Designing a minibinder for a Staphylococcus ribosomal protein

The target is a ribosomal protein eL8/eL30/eS12/Gadd45 domain-containing protein from Staphylococcus.

Target sequence: MTKQQIFNFLGLAMRARKVKSGEAVLLTEIKKQQAKLVILASDASENSLKNIKNKCETYNVPFRIFGTRAELGQSLGKAERVNVGVTDIGFASKLVSMIDEYSKE

Starting binder sequence: MSRAERAELAARQVAELIEEFAEISTSLDGVAALRELLDEIAEKYPGFGEQVQYLRGKVDLLERKVRAARQ

Backbone model:
């Protein structure tokens, strides 16, 4: 499992309209239980990471720290992104599996 | 690694991505996403026409399954 394979899958999920980004949008999706996975950039500020992590924990939404802001933005065909939310449970489960496999190796 | 070897590796990785995504996808938005990607690959890598045709067949099957499930 490579880092690029994970970004490619995320990008395809975005094309399928199953990815949201932007803090205000994402907080809404977390509260509504529509975000099934939140991916946080490794180089986001400590305050931003803490805020999103706390909301994910409050609403029982899994989260992972994976990729830099530049890498996340590039995978979606967009500018830098501090956080992204995956709104499809199947895609979210696959991405968690891929990220966790990448992290073990 | 040569330019041709890198292109072949990239094509194999994309084919695996498409197969995994198609197995999970349950929506017409997913079908459209796969077709868009295949069109881009066919344009950028004309030497992979047979593989693109094979993958289009899989996407067509996915579309039929998704449409049948929505009836």
């Amino acid at each position: 499992m490579t880092k690029q394979q994970i970004f490619n899958f995320l990008g395809l999920a975005m094309r399928a309209r199953k990815v949201k980004s932007g803090e205000a949008v994402l907080l809404t999706e977390i509260k509504k239980q529509q975000a099934k996975l939140v991916i946080l950039a490794s180089d986001a500020s400590e305050n931003s990471l803490k805020n999103i992590k706390n909301k994910c924990e409050t609403y029982n939404v899994p989260f992972r720290i994976f990729g830099t802001r530049a890498e996340l933005g590039q995978s979606l065909g967009k500018a830098e992104r501090v956080n992204v939310g995956v709104t499809d449970i199947g895609f979210a489960s696959k991405l968690v599996s891929m990220i966790d496999e990448y992290s073990k190796e | 690694m040569s330019r041709a070897e890198r292109a072949e590796l990239a094509a194999r990785q994309v084919a695996e991505l498409i197969e995994e995504f198609a197995e999970i996808s349950t929506s017409l938005d997913g079908v459209a996403a796969l077709r868009e990607l295949l069109d881009e690959i066919a344009e950028k890598y004309p030497g992979f026409g047979e593989q693109v045709q094979y993958l289009r067949g899989k996407v067509d099957l996915l579309e039929r399954k998704v449409r049948a499930a929505r009836q």

All structures and binding effects here are computed, not measured, and may be mistaken.

What happens when the binder's alanine 33 changes to glutamate? The predicted effect is strongly negative. Ala33, in the second helix, rests against the target's Arg15 and Ala16, whereas the variant has no reliable bound arrangement. Glutamate could in principle pair with arginine, but the spot may be too tight for it. Alanine stays.

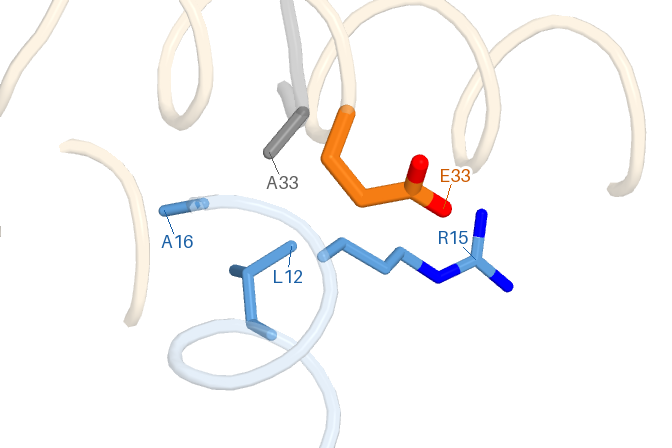
Alanine 33 to glutamate, overlaid on the earlier pose, with the old side chain gray, the new one orange and target Leu12, Arg15 and Ala16 blue. The close-ups each come from a single predicted structure, whose polar contacts are dashed; a bond that most other predictions lack is treated as absent in the text.

What about phenylalanine 21 to valine together with leucine 37 to glutamate? Predicted binding is greatly improved. In the first helix, Phe21 lies against the target's Phe9, Leu12, Ala13 and Phe91, while Val21 only grazes Phe9 and Leu12. In the second, Glu37 keeps leucine's contact with target Leu12 and adds packing and a salt bridge to Arg15. Elsewhere, binder Glu20 gains packing on target Phe9 and Lys94, binder Glu23 pairs with Lys94, and binder Asp29 leaves target Ala16. The new charge pairs or the reduced bulk could be responsible, but neither mutation is tested alone. Both carry forward.

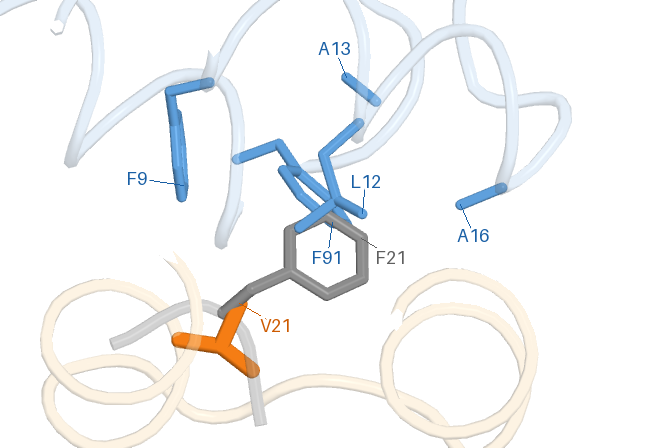
Phenylalanine 21 to valine, with target Phe9, Leu12, Ala13, Ala16 and Phe91.

How does serine 27 to tyrosine fare? It is expected to hurt badly. Ser27, in the binder loop between the first two helices, has no lasting target contact, yet with tyrosine the complex cannot be placed with confidence. The contacts do not explain this, and serine is kept.

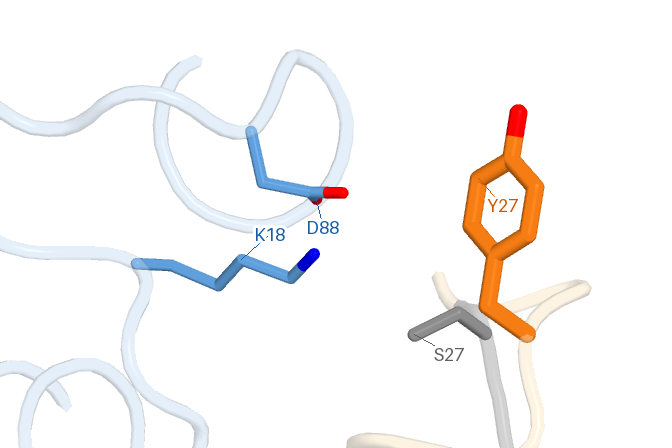
Serine 27 to tyrosine, with target Lys18 and Asp88.

Does glutamate 23 to glutamine make a difference? Predicted binding is essentially unchanged. At this first-helix position, the salt bridge to the target's Lys94 becomes a hydrogen bond, suggesting that a neutral polar partner is enough. The best design so far retains glutamate.

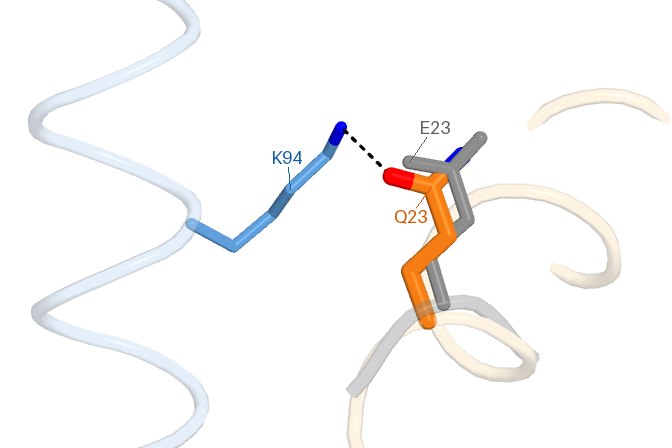
Glutamate 23 to glutamine, with target Lys94.

And glutamate 23 to isoleucine? This is far inferior by the score. The salt bridge gives way to a glancing contact with the target's Lys94. Unlike glutamine, isoleucine cannot accept a hydrogen bond, which may explain the difference. The mutation is dropped.

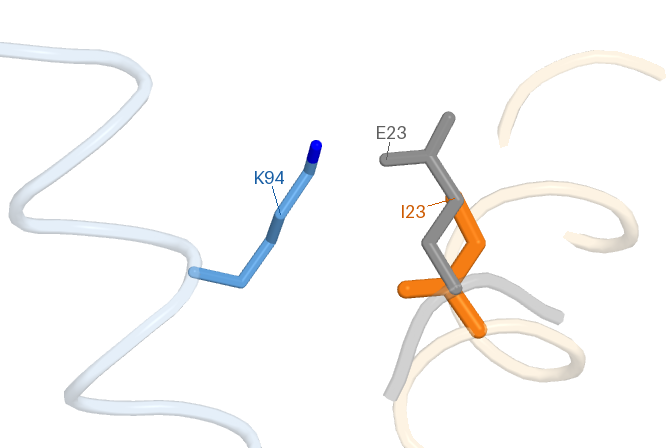
Glutamate 23 to isoleucine, with target Lys94.

What does glutamate 40 to tyrosine do? It is predicted to diminish binding sharply. Glu40, in the second helix, forms a salt bridge with the target's Arg15, and the tyrosine variant finds no dependable pose. A neutral ring probably cannot stand in for that charge pair, so glutamate remains.

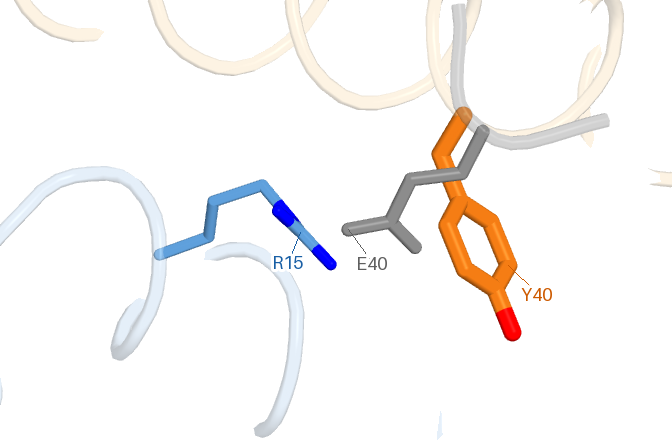
Glutamate 40 to tyrosine, overlaid on the earlier pose, with target Arg15.

What if glutamate 23 changes to tyrosine and alanine 33 to serine? Predicted binding is greatly reduced. Binder Glu23 pairs with target Lys94, and binder Ala33 nestles against target Leu12, Arg15 and Ala16. With both replaced, the binder's placement is uncertain. This trial cannot apportion the blame, and neither mutation is kept.

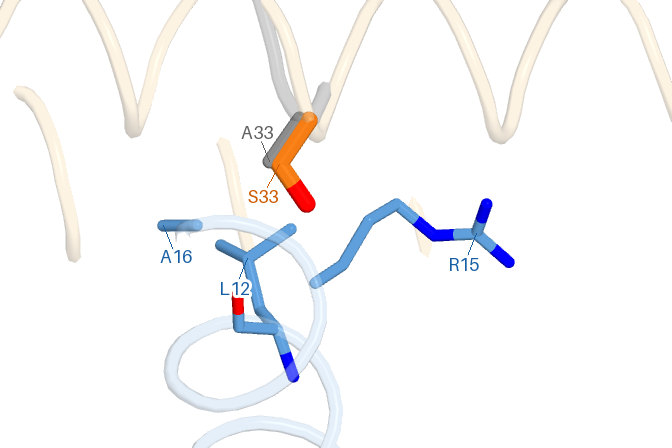
Alanine 33 to serine, overlaid on the earlier pose, with target Leu12, Arg15 and Ala16.

How about glutamate 23 to lysine with leucine 34 to arginine? The pair is expected to hurt considerably, and no convincing complex emerges. Lysine puts a positive charge where glutamate pairs with the target's Lys94. Arginine brings another to the second helix, where leucine touches the target's nonpolar Leu12. Either mismatch could matter, and both mutations are discarded.

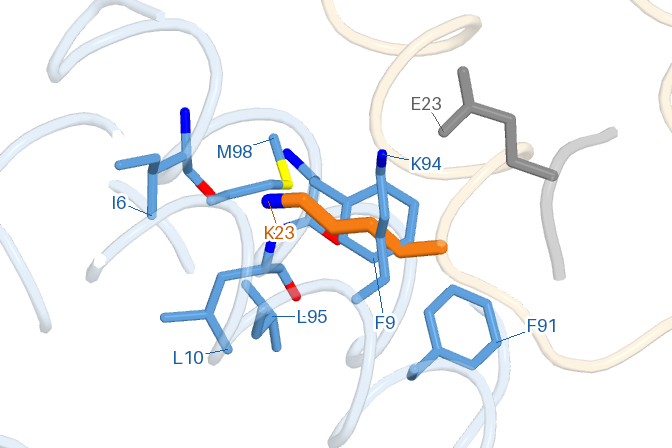
Glutamate 23 to lysine, overlaid on the earlier pose, with target residues including Phe9, Phe91, Lys94 and Met98.

What comes of changing leucine 17 to isoleucine? The result is much inferior by the score. Leu17, in the first helix, fits against the target's Asn8, Phe9 and Leu12, but the isoleucine variant has no trustworthy pose. The two residues are the same size, so isoleucine's branch next to the backbone is a plausible cause. Leucine stays.

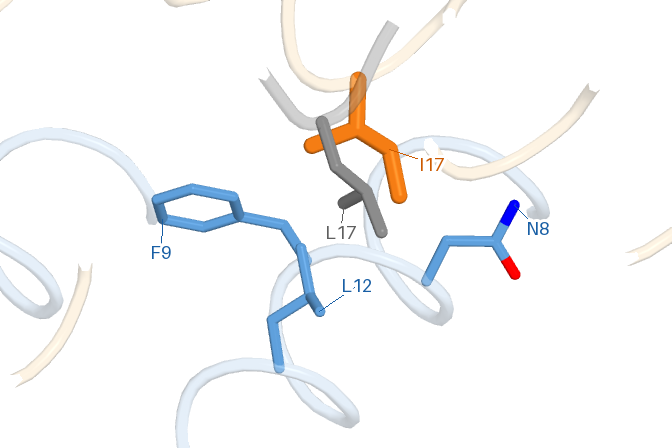
Leucine 17 to isoleucine, with target Asn8, Phe9 and Leu12.

What is the effect of aspartate 29 to glutamate? Predicted binding is sharply reduced. Asp29, in the second helix, packs against the target's Lys18 and forms a salt bridge with it. Glu29 holds no steady contact, and the binder shifts. Since the charge is the same, length seems to matter, and aspartate is retained.

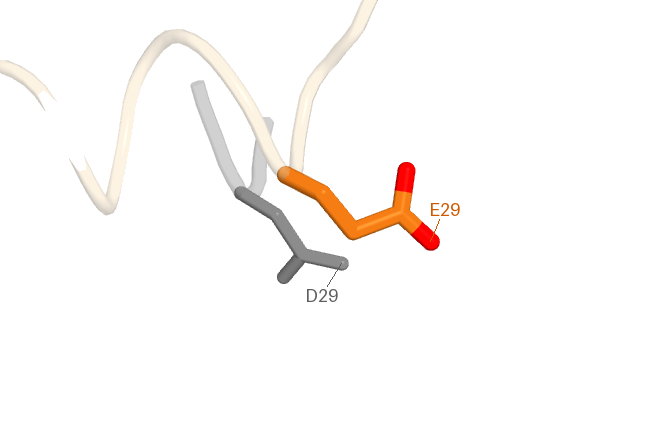
Aspartate 29 to glutamate, with the old binder overlaid on the new pose and no target residue near enough to draw.

How does glutamate 20 to leucine turn out? It is predicted to boost binding. Glu20, in the first helix, touches the target's Phe9 and Lys94 and forms a salt bridge with the lysine. Leu20 gives up Lys94 and lies against Phe9 and Met98. This nonpolar patch apparently suits leucine, and binder Glu23 still supplies Lys94 with a partner. The variant becomes the best design so far.

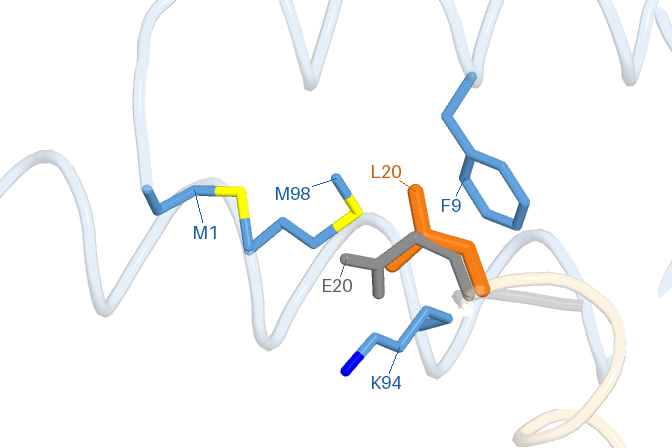
Glutamate 20 to leucine, with target Met1, Phe9, Lys94 and Met98.

What does glutamate 23 to tyrosine do alone? The predicted effect is heavily negative. It removes the salt bridge to the target's Lys94 and leaves the pose in doubt. Tyrosine can form hydrogen bonds, but its bulky ring may not position that group as glutamine does. Glutamate stays.

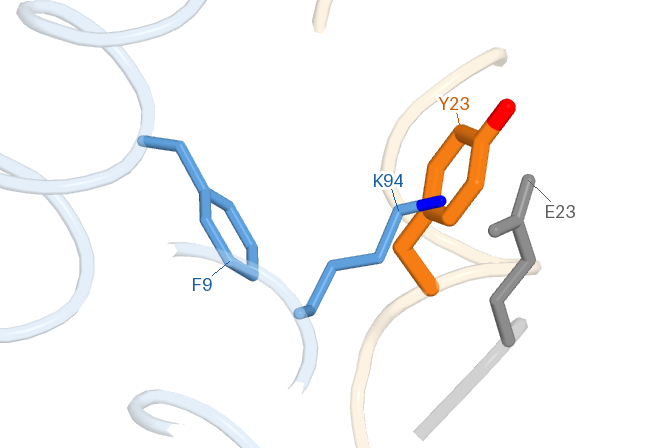
Glutamate 23 to tyrosine, overlaid on the earlier pose, with target Phe9 and Lys94.

What about leucine 17 to valine? It is expected to hurt greatly. Leucine's fit against the target's Asn8, Phe9 and Leu12 gives way to an unreliable pose. Valine shares isoleucine's early branch, which strengthens the suspicion about shape. It is not adopted.

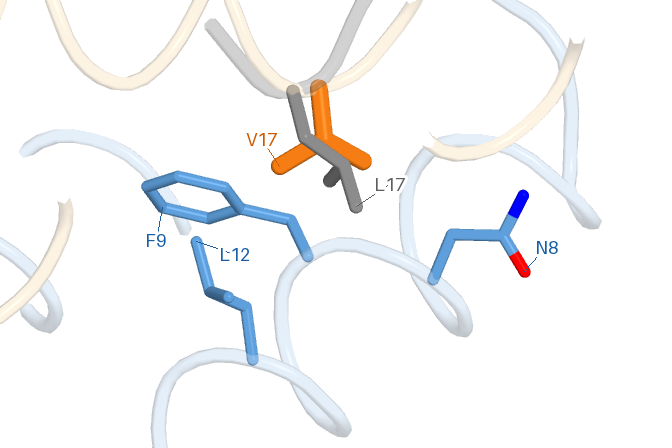
Leucine 17 to valine, with target Asn8, Phe9 and Leu12.

And alanine 33 to serine by itself? Predicted binding falls steeply. Alanine's methyl group sits against the target's Leu12, Arg15 and Ala16, and adding just a hydroxyl leaves no credible complex. Taken with the glutamate result, this suggests a snug site that disfavors extra size or polarity. Alanine remains.

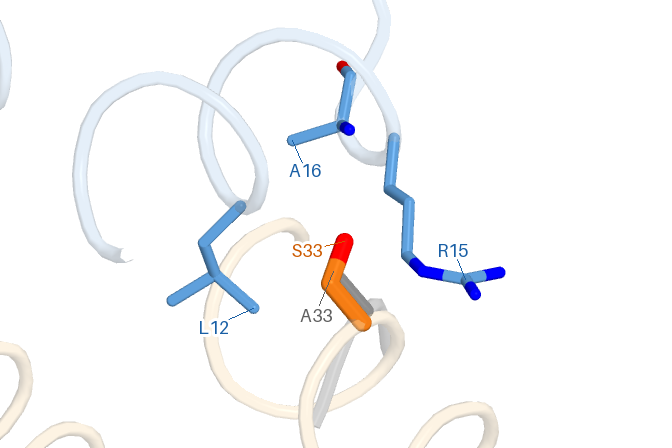
Alanine 33 to serine, with target Leu12, Arg15 and Ala16.

How does leucine 17 to asparagine fare? It is superior by the score. Asn17 preserves the packing on the target's Phe9 and Leu12, and replaces packing on Asn8 with a hydrogen bond to that residue's backbone. Binder Gln13 also gains contact with target Asn8, and binder Glu37 with target Leu12. Asparagine branches at the same point as leucine, so it probably keeps the fit while adding a polar anchor. It carries forward.

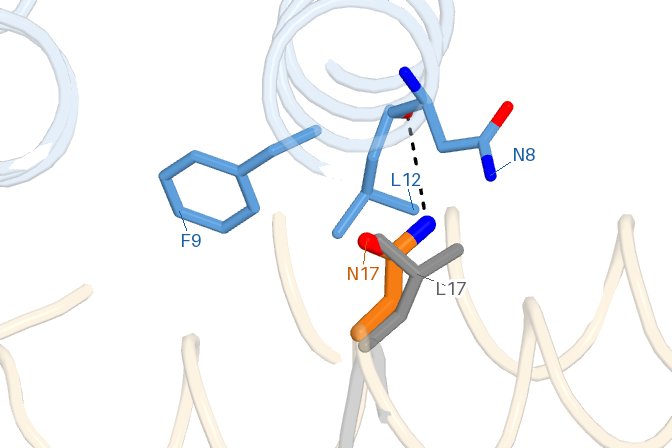
Leucine 17 to asparagine, with target Asn8, Phe9 and Leu12.

What happens with leucine 20 to methionine? It is predicted to diminish binding greatly. Met20 keeps the target's Phe9 and Met98 and also reaches Lys94, but the neighboring contacts rearrange. Binder Asn17 moves its hydrogen bond from the backbone of target Asn8 to that of Gln5. Binder Gln13 trades Asn8 for target Thr2 and Gln5, and binder Glu16 loses its packing on Gln5. The longer side chain may nudge the first helix into a poorer position. Leucine is kept.

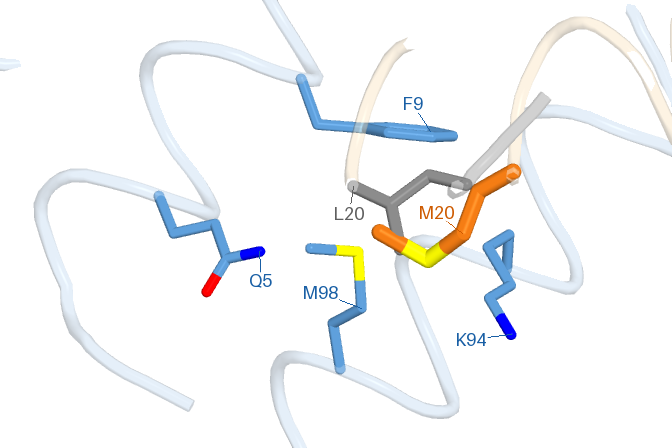
Leucine 20 to methionine, with target Gln5, Phe9, Lys94 and Met98.

The best design overall combines leucine 17 to asparagine, glutamate 20 to leucine, phenylalanine 21 to valine and leucine 37 to glutamate. It is far superior to the start by the score, with a confidently predicted interface.

Final binder sequence: MSRAERAELAARQVAENIELVAEISTSLDGVAALREELDEIAEKYPGFGEQVQYLRGKVDLLERKVRAARQ

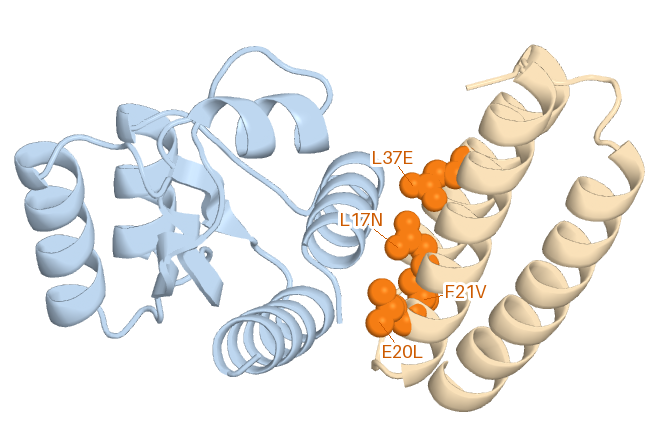
The final complex, with the target pale blue, the binder pale orange and the side chains that differ from the start as orange spheres.

The predictions favor a binder that covers the target's nonpolar patch and offers partners to the positive charges around it. Binder Leu20 meets target Phe9 and Met98, Ile24 meets Gly90, Phe91 and Lys94, and Ala33 and Leu34 meet Leu12. Binder Asn17 adds a hydrogen bond to the target backbone at Asn8. Among the charges, binder Glu36, Glu37 and Glu40 surround target Arg15, the short Asp29 pairs with target Lys18, and glutamate or glutamine at 23 serves target Lys94. Val21 is favored in combination with Glu37, though its own contribution is unknown.

On the binder, the predictions argue against early branching at 17, methionine at 20, nonpolar or aromatic residues at 23, a longer acid at 29, larger polar residues in place of Ala33, and tyrosine at 27 or 40. Even conservative mutations can be costly, so shape appears to matter as much as chemical class.